Editing a minibinder against a cytidyltransferase-like protein

The target was a bacterial cytidyltransferase-like domain-containing protein.

Target sequence: MKGRGPVSLAAVTGRFQPVHAQHLELFALALAEHDHLVVAVTNPDTGARHASTTSAHRHTDEANPFTFYERARLLEAALTGAGLADRATVVPFDLTRPHLWPEYVPRSAVQYVRAYSPWEKDKAGRLEDGGYAVVVLDGDPATKRDASGIRARFADGTWTGLVPPATVPVLTDLLAAR

Starting binder sequence: SEQLLADLADLQEILDLLEANRDRPVTVRGKKPRSASERMKKAYDFVKAKYDKLYAEIEEEAKQ

A model of the two together, with the target as the first chain:
Amino acid sequence: MKGRGPVSLAAVTGRFQPVHAQHLELFALALAEHDHLVVAVTNPDTGARHASTTSAHRHTDEANPFTFYERARLLEAALTGAGLADRATVVPFDLTRPHLWPEYVPRSAVQYVRAYSPWEKDKAGRLEDGGYAVVVLDGDPATKRDASGIRARFADGTWTGLVPPATVPVLTDLLAAR
Amino acid sequence: SEQLLADLADLQEILDLLEANRDRPVTVRGKKPRSASERMKKAYDFVKAKYDKLYAEIEEEAKQ
Repeated sequence: MKGRGPVSLAAVTGRFQPVHAQHLELFALALAEHDHLVVAVTNPDTGARHASTTSAHRHTDEANPFTFYERARLLEAALTGAGLADRATVVPFDLTRPHLWPEYVPRSAVQYVRAYSPWEKDKAGRLEDGGYAVVVLDGDPATKRDASGIRARFADGTWTGLVPPATVPVLTDLLAAR
Repeated sequence: SEQLLADLADLQEILDLLEANRDRPVTVRGKKPRSASERMKKAYDFVKAKYDKLYAEIEEEAKQ
């Protein structure tokens, strides 16, 4: 087995509430450089949600309407629509439990973070402290697509143009079940 | 098909985002920030190949 090179891994961490085109852009950017992508879904359960000094909102029930299972379904649809699904694996990833991180994302993975705010820069630093190589891509706060803006349109049904087309049937089903 | 056209539109949006971010800095930890242009071109070409393949599939389907 030592005669084969290892699979080159990338990872992207995020809440994906829900996934949208700026996430897919980052996935594609990582997969242009790596053999496989681990999509690491943060706040995977209620035990993982805590306020931080750099964010007052990411831990709240309002910011986390979808379970890990629901987000995984949406991510798999989005990845399929972008032709990336055969090179990606979706896993839970609790940012508050760094001793467990290698069980979900091997330490050999290169973490990709688009930094729009101090929170993402803090996340990049914590991932580096956890033993990951980190690629930080500068993000423009003015053009950030905010998943909260998508969620605000669920009630009036005007959300369908704001999400990847492949996720529309899945998201329609998830919203109808509520 | 409507699904293939929707997928093509999704790939086009990804291409537009990659182009919009072409010149934004990239930092690899422990190194100085560098222009992202070469990395972004590689990503753009990667997605463009998927787009072109899908476009060709749509055109071939239309001949039938």

All structures and binding outcomes described here came from a structure prediction model, and none was measured.

Round 1 tried Ile14Glu in the binder's first helix, where the isoleucine rested against the target's Leu24. The variant scored far below the starting sequence, which remained the working design. The model could not settle on a placement for it, so there were no new contacts to read. The edit probably removed a hydrophobic anchor and put a carboxylate, which is costly to take out of water, against a nonpolar surface.

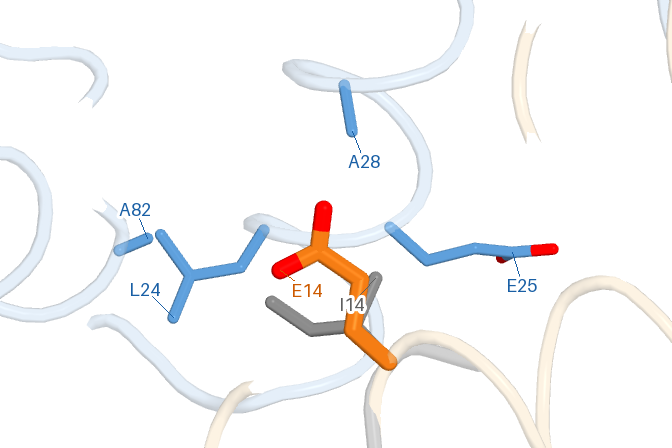
Ile14Glu superposed on the earlier design's pose, with the old side chain in gray, the new one in orange and the target's Leu24, Glu25, Ala28 and Ala82 in blue. Only one of the repeated predictions is pictured each time, with dashes for its possible hydrogen bonds; the description keeps to bonds found in a majority of the models.

Round 2 made the edit Arg29Gly in a binder loop. The arginine formed a salt bridge with the target's Glu128, lay against Val134 and shared a backbone hydrogen bond with that valine. Predicted affinity increased, and the variant became the working design. Gly29 kept only the backbone bond, while the binder's Asp10 gained a contact with the target's Pro164. The salt bridge was apparently dispensable, and glycine's wider range of backbone angles may have let the chain turn out of the binder's short strand with less strain.

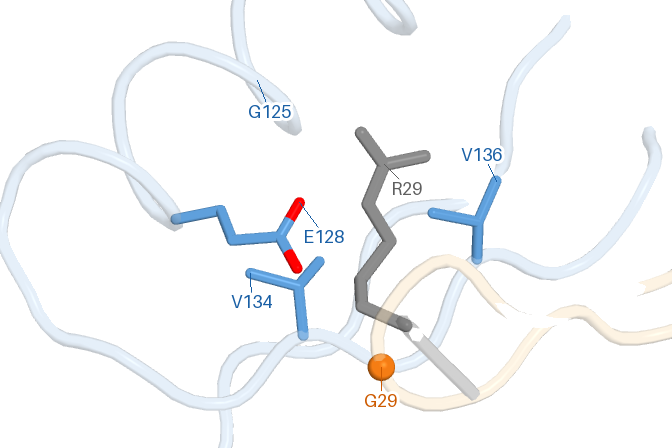
Arg29Gly beside the target's Gly125, Glu128, Val134 and Val136.

Round 3 tested Gly30Phe at the next loop position, where the glycine only grazed the target's Glu128. The modelled interaction got weaker, and the edit was dropped. The new ring lay against the target's Ala124, Gly125 and Glu128, but the binder's Val28 lost its packing against the target's Val135. Making room for the ring, or giving up glycine's flexibility, may have disturbed the neighbouring strand by more than the added contacts could repay.

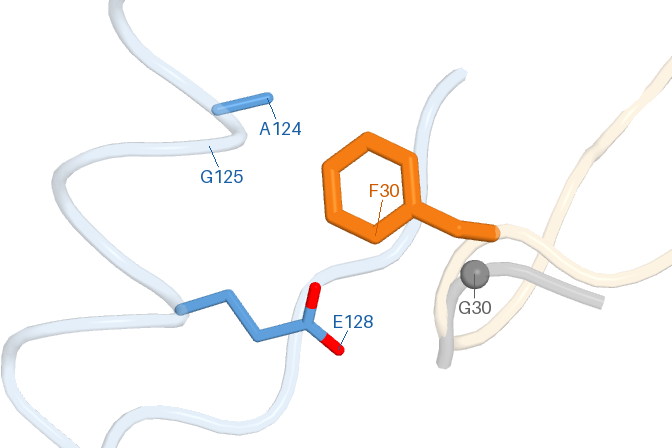
Gly30Phe with the target's Ala124, Gly125 and Glu128.

Round 4 introduced Asn21Tyr at the end of the first helix. The asparagine hydrogen-bonded to the target's Glu25 and touched Arg114. By the model, this variant was far less likely to bind than the working design, and it was discarded. No reliable complex emerged. A plausible reading was that the long aromatic side chain could neither fit the space nor reproduce the hydrogen bond of the compact amide.

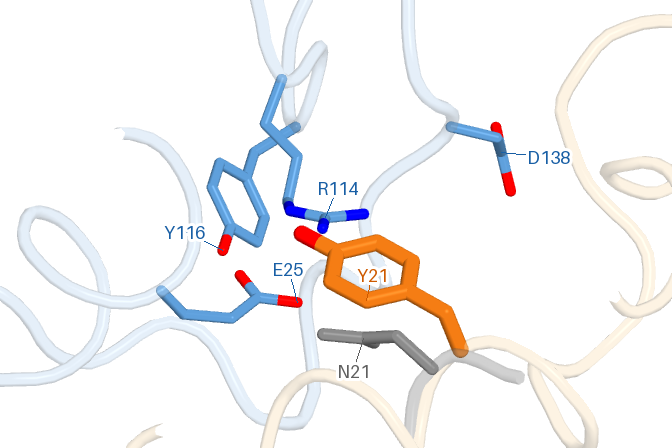
Asn21Tyr overlaid on the earlier design's pose, near the target's Glu25, Arg114, Tyr116 and Asp138.

In round 5, Leu18Glu replaced a first-helix leucine that sat against the target's Glu25 and Leu29. Predicted affinity decreased sharply, so the leucine stayed. The variant's position on the target was too uncertain to assign contacts. Lost hydrophobic packing was a likely cause, perhaps made worse by placing a negative charge next to Glu25.

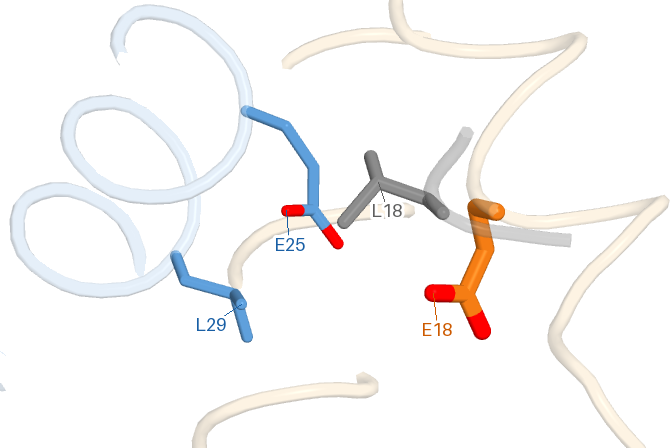
Leu18Glu set onto the earlier design's pose, with the target's Glu25 and Leu29.

Round 6 tried Thr27Lys in the binder's strand, where the threonine made a backbone-to-backbone hydrogen bond with the target's Val136. The variant scored about level with the working design and was not kept. Lysine made the same bond. Because strands pair through main-chain atoms, the side chain probably mattered little here.

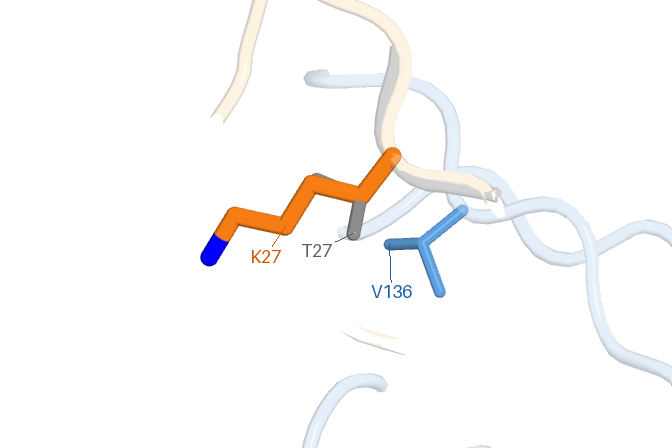
Thr27Lys next to the target's Val136.

Round 7 turned to the second helix with Tyr51Phe, at a residue that had no lasting contact with the target. Predicted affinity was essentially unchanged, and the tyrosine was retained. Phenylalanine also stayed off the target, although the binder's Asp10 lost its contact with the target's Pro164. The tyrosine hydroxyl seemed to contribute little.

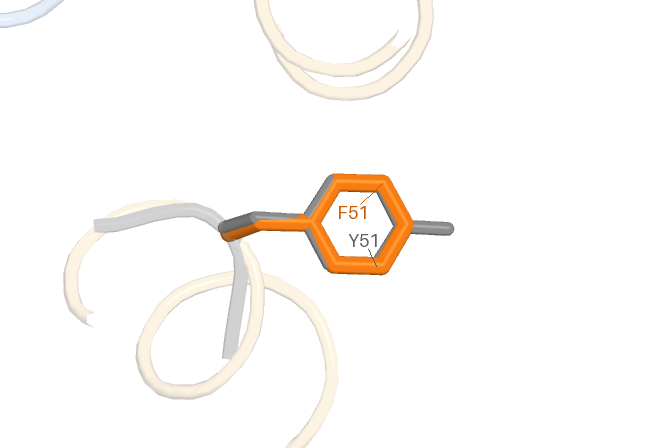
Tyr51Phe, with no target residue near enough to draw.

Round 8 tested Met40Trp, also in the second helix, where the methionine leaned on the target's Leu29. The modelled interaction was about as strong as before, and the working design stood. Tryptophan found no stable contact with the target. The binder's Asp10, Asn21 and Lys42 also lost their packing against the target's Pro164, Arg114 and Glu33, respectively. The contacts did not explain the level result, unless all of these were minor.

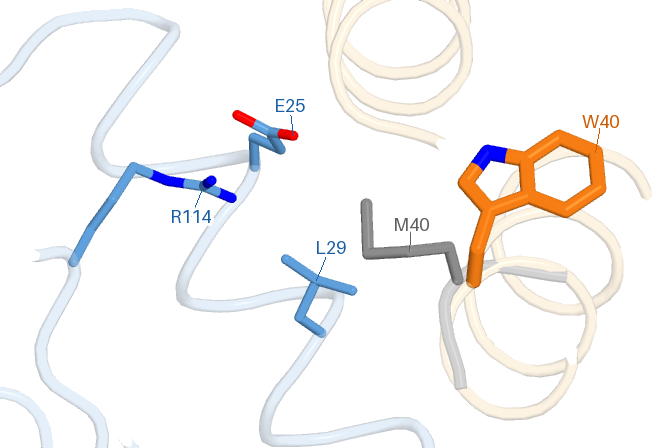
Met40Trp with the target's Glu25, Leu29 and Arg114.

Round 9 made the edit Leu18Arg, again replacing the leucine that touched the target's Glu25 and Leu29. It was predicted to weaken binding greatly and was set aside. The model gave no trustworthy arrangement of the two chains. Arginine could in principle have paired with Glu25, yet both charges had now fared badly here. This pointed to a need for nonpolar packing against Leu29 and the aliphatic part of Glu25.

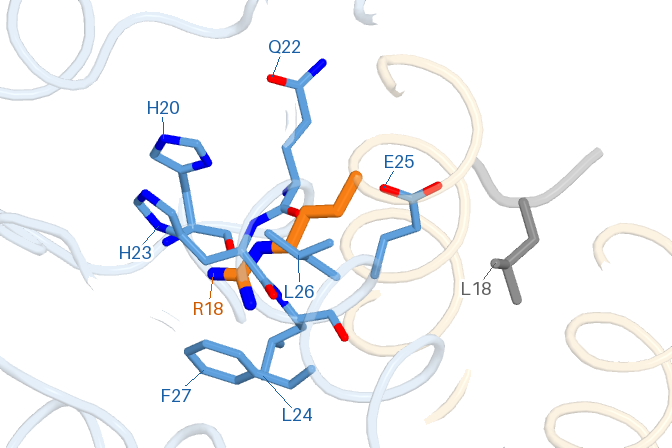
Leu18Arg superposed on the earlier design's pose, with target residues including Gln22, Leu24, Glu25 and Leu26.

Round 10 introduced Asp10Gln in the first helix, where the aspartate lay against the target's Pro164 and Pro165. The modelled interaction got stronger, and the edit joined Arg29Gly in the working design. Glutamine kept both proline contacts, reached the target's Leu24 and hydrogen-bonded to the backbone of its Ala78. Elsewhere, the binder's Asn21 lost touch with the target's Arg114. A longer, neutral side chain probably suited this largely nonpolar site, where its amide could still find a main-chain partner.

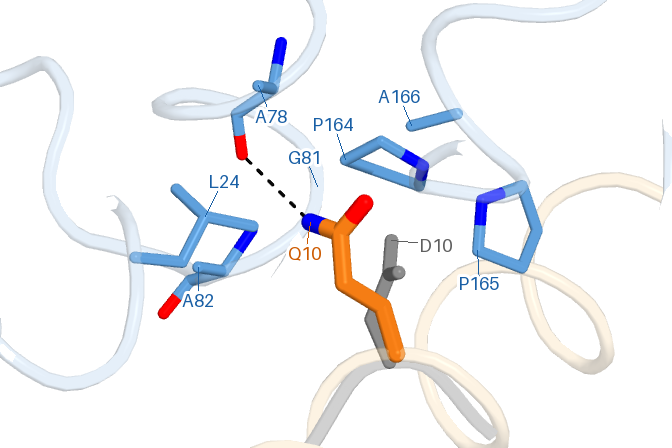
Asp10Gln among the target's Leu24, Ala78, Gly81, Ala82, Pro164, Pro165 and Ala166.

In round 11, Pro25Lys changed the first residue of the binder's strand. The proline rested on the target's Asp138 and shared a backbone hydrogen bond with it. The variant scored above the working design and replaced it. Lys25 kept that bond and also hydrogen-bonded to Asp138 in a new way through its own backbone, while the binder's Arg24 lost its bond to the Asp138 backbone. Proline lacks a backbone NH, so the gain may have come from restoring that donor more than from lysine's charge.

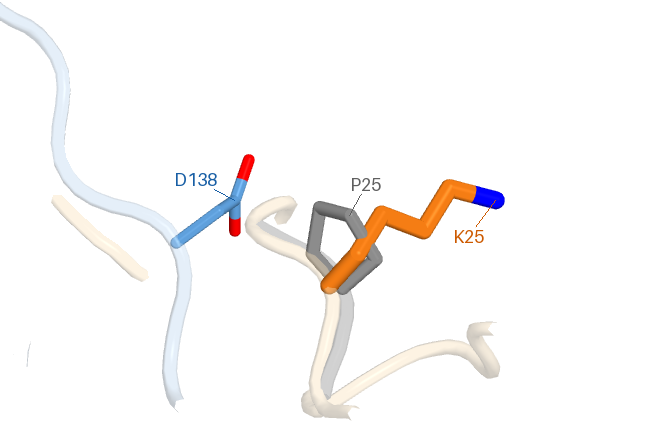
Pro25Lys beside the target's Asp138.

Round 12 tried Lys41Gln at a second-helix position with no consistent target contact. By the model, the variant was about as likely to bind as the working design, and it was not carried forward. Glutamine likewise found no partner on the target, which probably explained the indifference. The binder's Val28 gained packing against the target's Val135, without evident benefit.

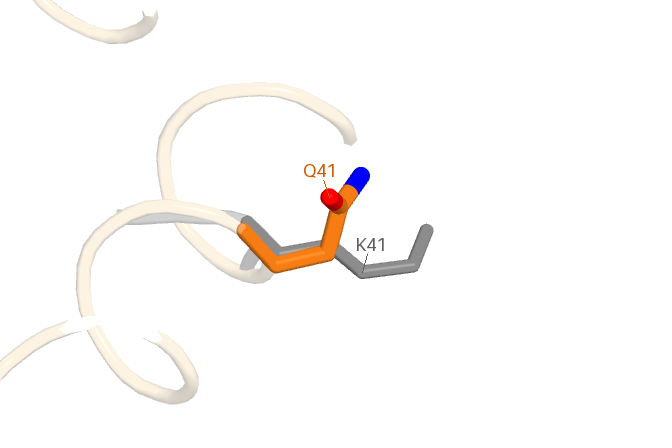
Lys41Gln, with no target residue within drawing range.

Round 13 tested Lys63Ala near the binder's C terminus, where the lysine did not engage the target. Predicted affinity held about steady, and the lysine stayed. Alanine did not engage it either, though the binder's Lys50 picked up packing against the target's Gly83. This end of the second helix seemed too remote to matter much.

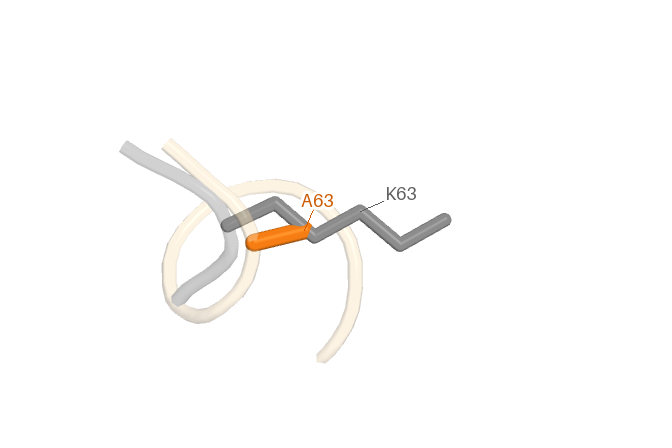
Lys63Ala, with no target residue close enough to show.

Round 14 made the edit Gln3Ile near the start of the first helix, where the glutamine just brushed the target's Ala166. The variant scored much like the working design and was passed over. Isoleucine made no persistent contact, suggesting that a hydrophobic group had nothing to bury itself against at this fringe.

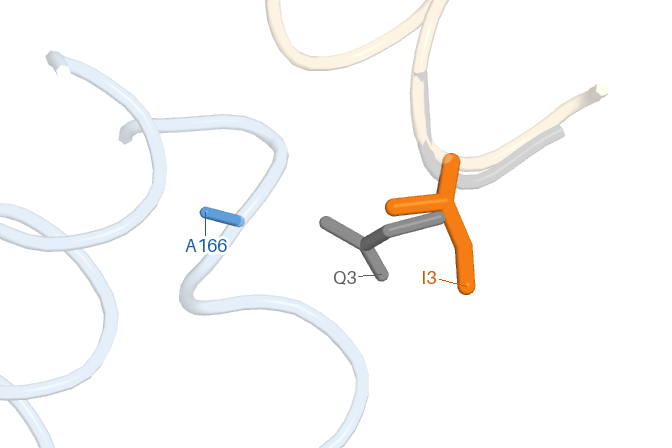
Gln3Ile with the target's Ala166.

Round 15 introduced Val28Asn in the strand, where the valine lightly touched the target's Val134 and Val135. The edit was predicted to weaken binding and was rejected. Asparagine touched the same residues just as lightly, so the contacts did not account for the decline. Valine favors strand geometry and nonpolar neighbours far more than asparagine does, and it may have helped hold this segment in shape.

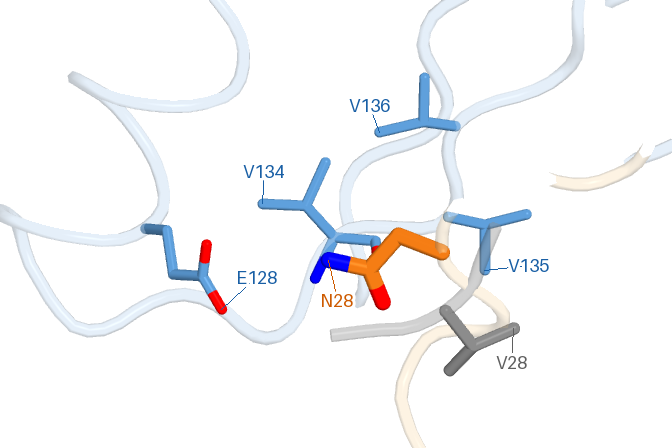
Val28Asn near the target's Glu128, Val134, Val135 and Val136.

In round 16, Ala6Thr replaced a first-helix alanine in glancing contact with the target's Pro165. The modelled interaction hardly changed, and the alanine was kept. Threonine packed more fully against the proline, but this small addition at the rim was apparently worth little.

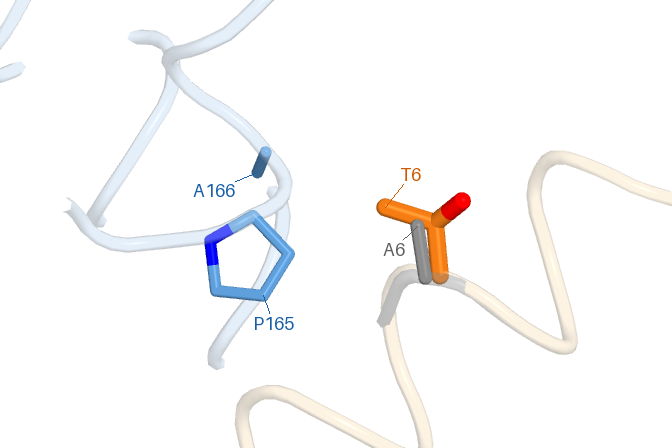
Ala6Thr beside the target's Pro165 and Ala166.

Round 17 tried Val26Trp in the strand, where the valine sat against the target's Leu137. Predicted affinity decreased, leaving the working design as it was. Tryptophan contacted both Val135 and Leu137 on the target, and the binder's Arg39 gained a hydrogen bond to the target's Tyr112. However, the backbone bond between the binder's Gly29 and the target's Val134 disappeared. The bulky indole may have pried open that end of the strand pairing.

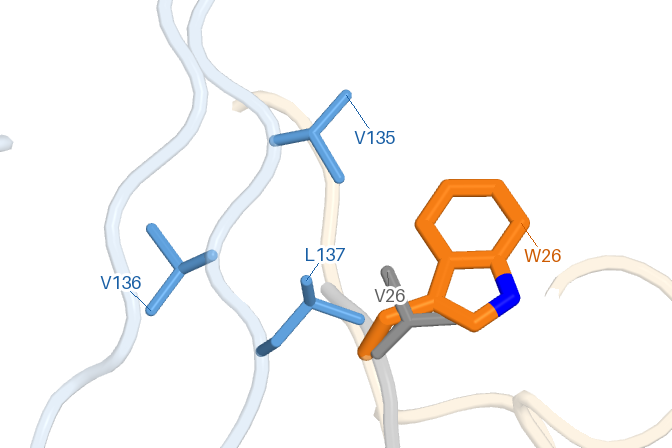
Val26Trp with the target's Val135, Val136 and Leu137.

The best design overall carried Asp10Gln/Pro25Lys/Arg29Gly. It scored far above the starting sequence, and its interface was predicted with confidence.

Final binder sequence: SEQLLADLAQLQEILDLLEANRDRKVTVGGKKPRSASERMKKAYDFVKAKYDKLYAEIEEEAKQ

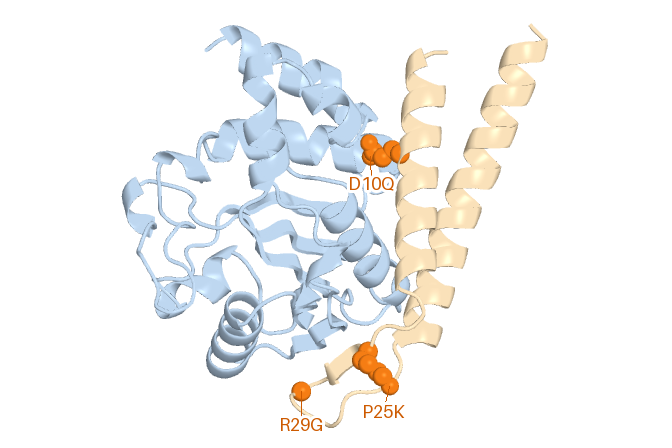
The whole final complex, with the target in pale blue, the binder in pale orange and the side chains changed by Asp10Gln/Pro25Lys/Arg29Gly as orange spheres.

Taken together, the predictions favored a binder that laid two helices on the target's helical surface and paired a short strand with the target's Val134 to Asp138. In the first helix, they favored hydrophobic side chains at positions 14 and 18, facing the target's Leu24 and Leu29. Neutral amides suited the flanks, with Gln10 reaching the backbone of the target's Ala78 and Ala166 in the final model and the compact Asn21 bonding to its Glu25. Along the strand, they favored a backbone NH at position 25, modest nonpolar side chains such as valine at 26 and 28, and glycines at 29 and 30 just beyond it. Position 27 accepted threonine or lysine.

The final model also placed the binder's Leu11 on the target's Ala82, Leu17 against its Ala21, Gln22, Glu25 and Arg145, and Phe46 among its Leu31, Ala32, Leu84 and Arg87. Salt bridges joined the binder's Glu13, Arg24 and Lys42 to the target's Arg145, Asp138 and Glu33, respectively. None of these binder positions was edited, so their preferences remained untested.

The changes to avoid, by the model, were above all a negative charge at 14, either charge at 18 and a large aromatic at 21, followed by bulky rings at 26 or 30 and asparagine at 28. Edits at the rim or away from the interface made little predicted difference, and extra side-chain contacts did not pay when they came with a loss of contact along the paired strands.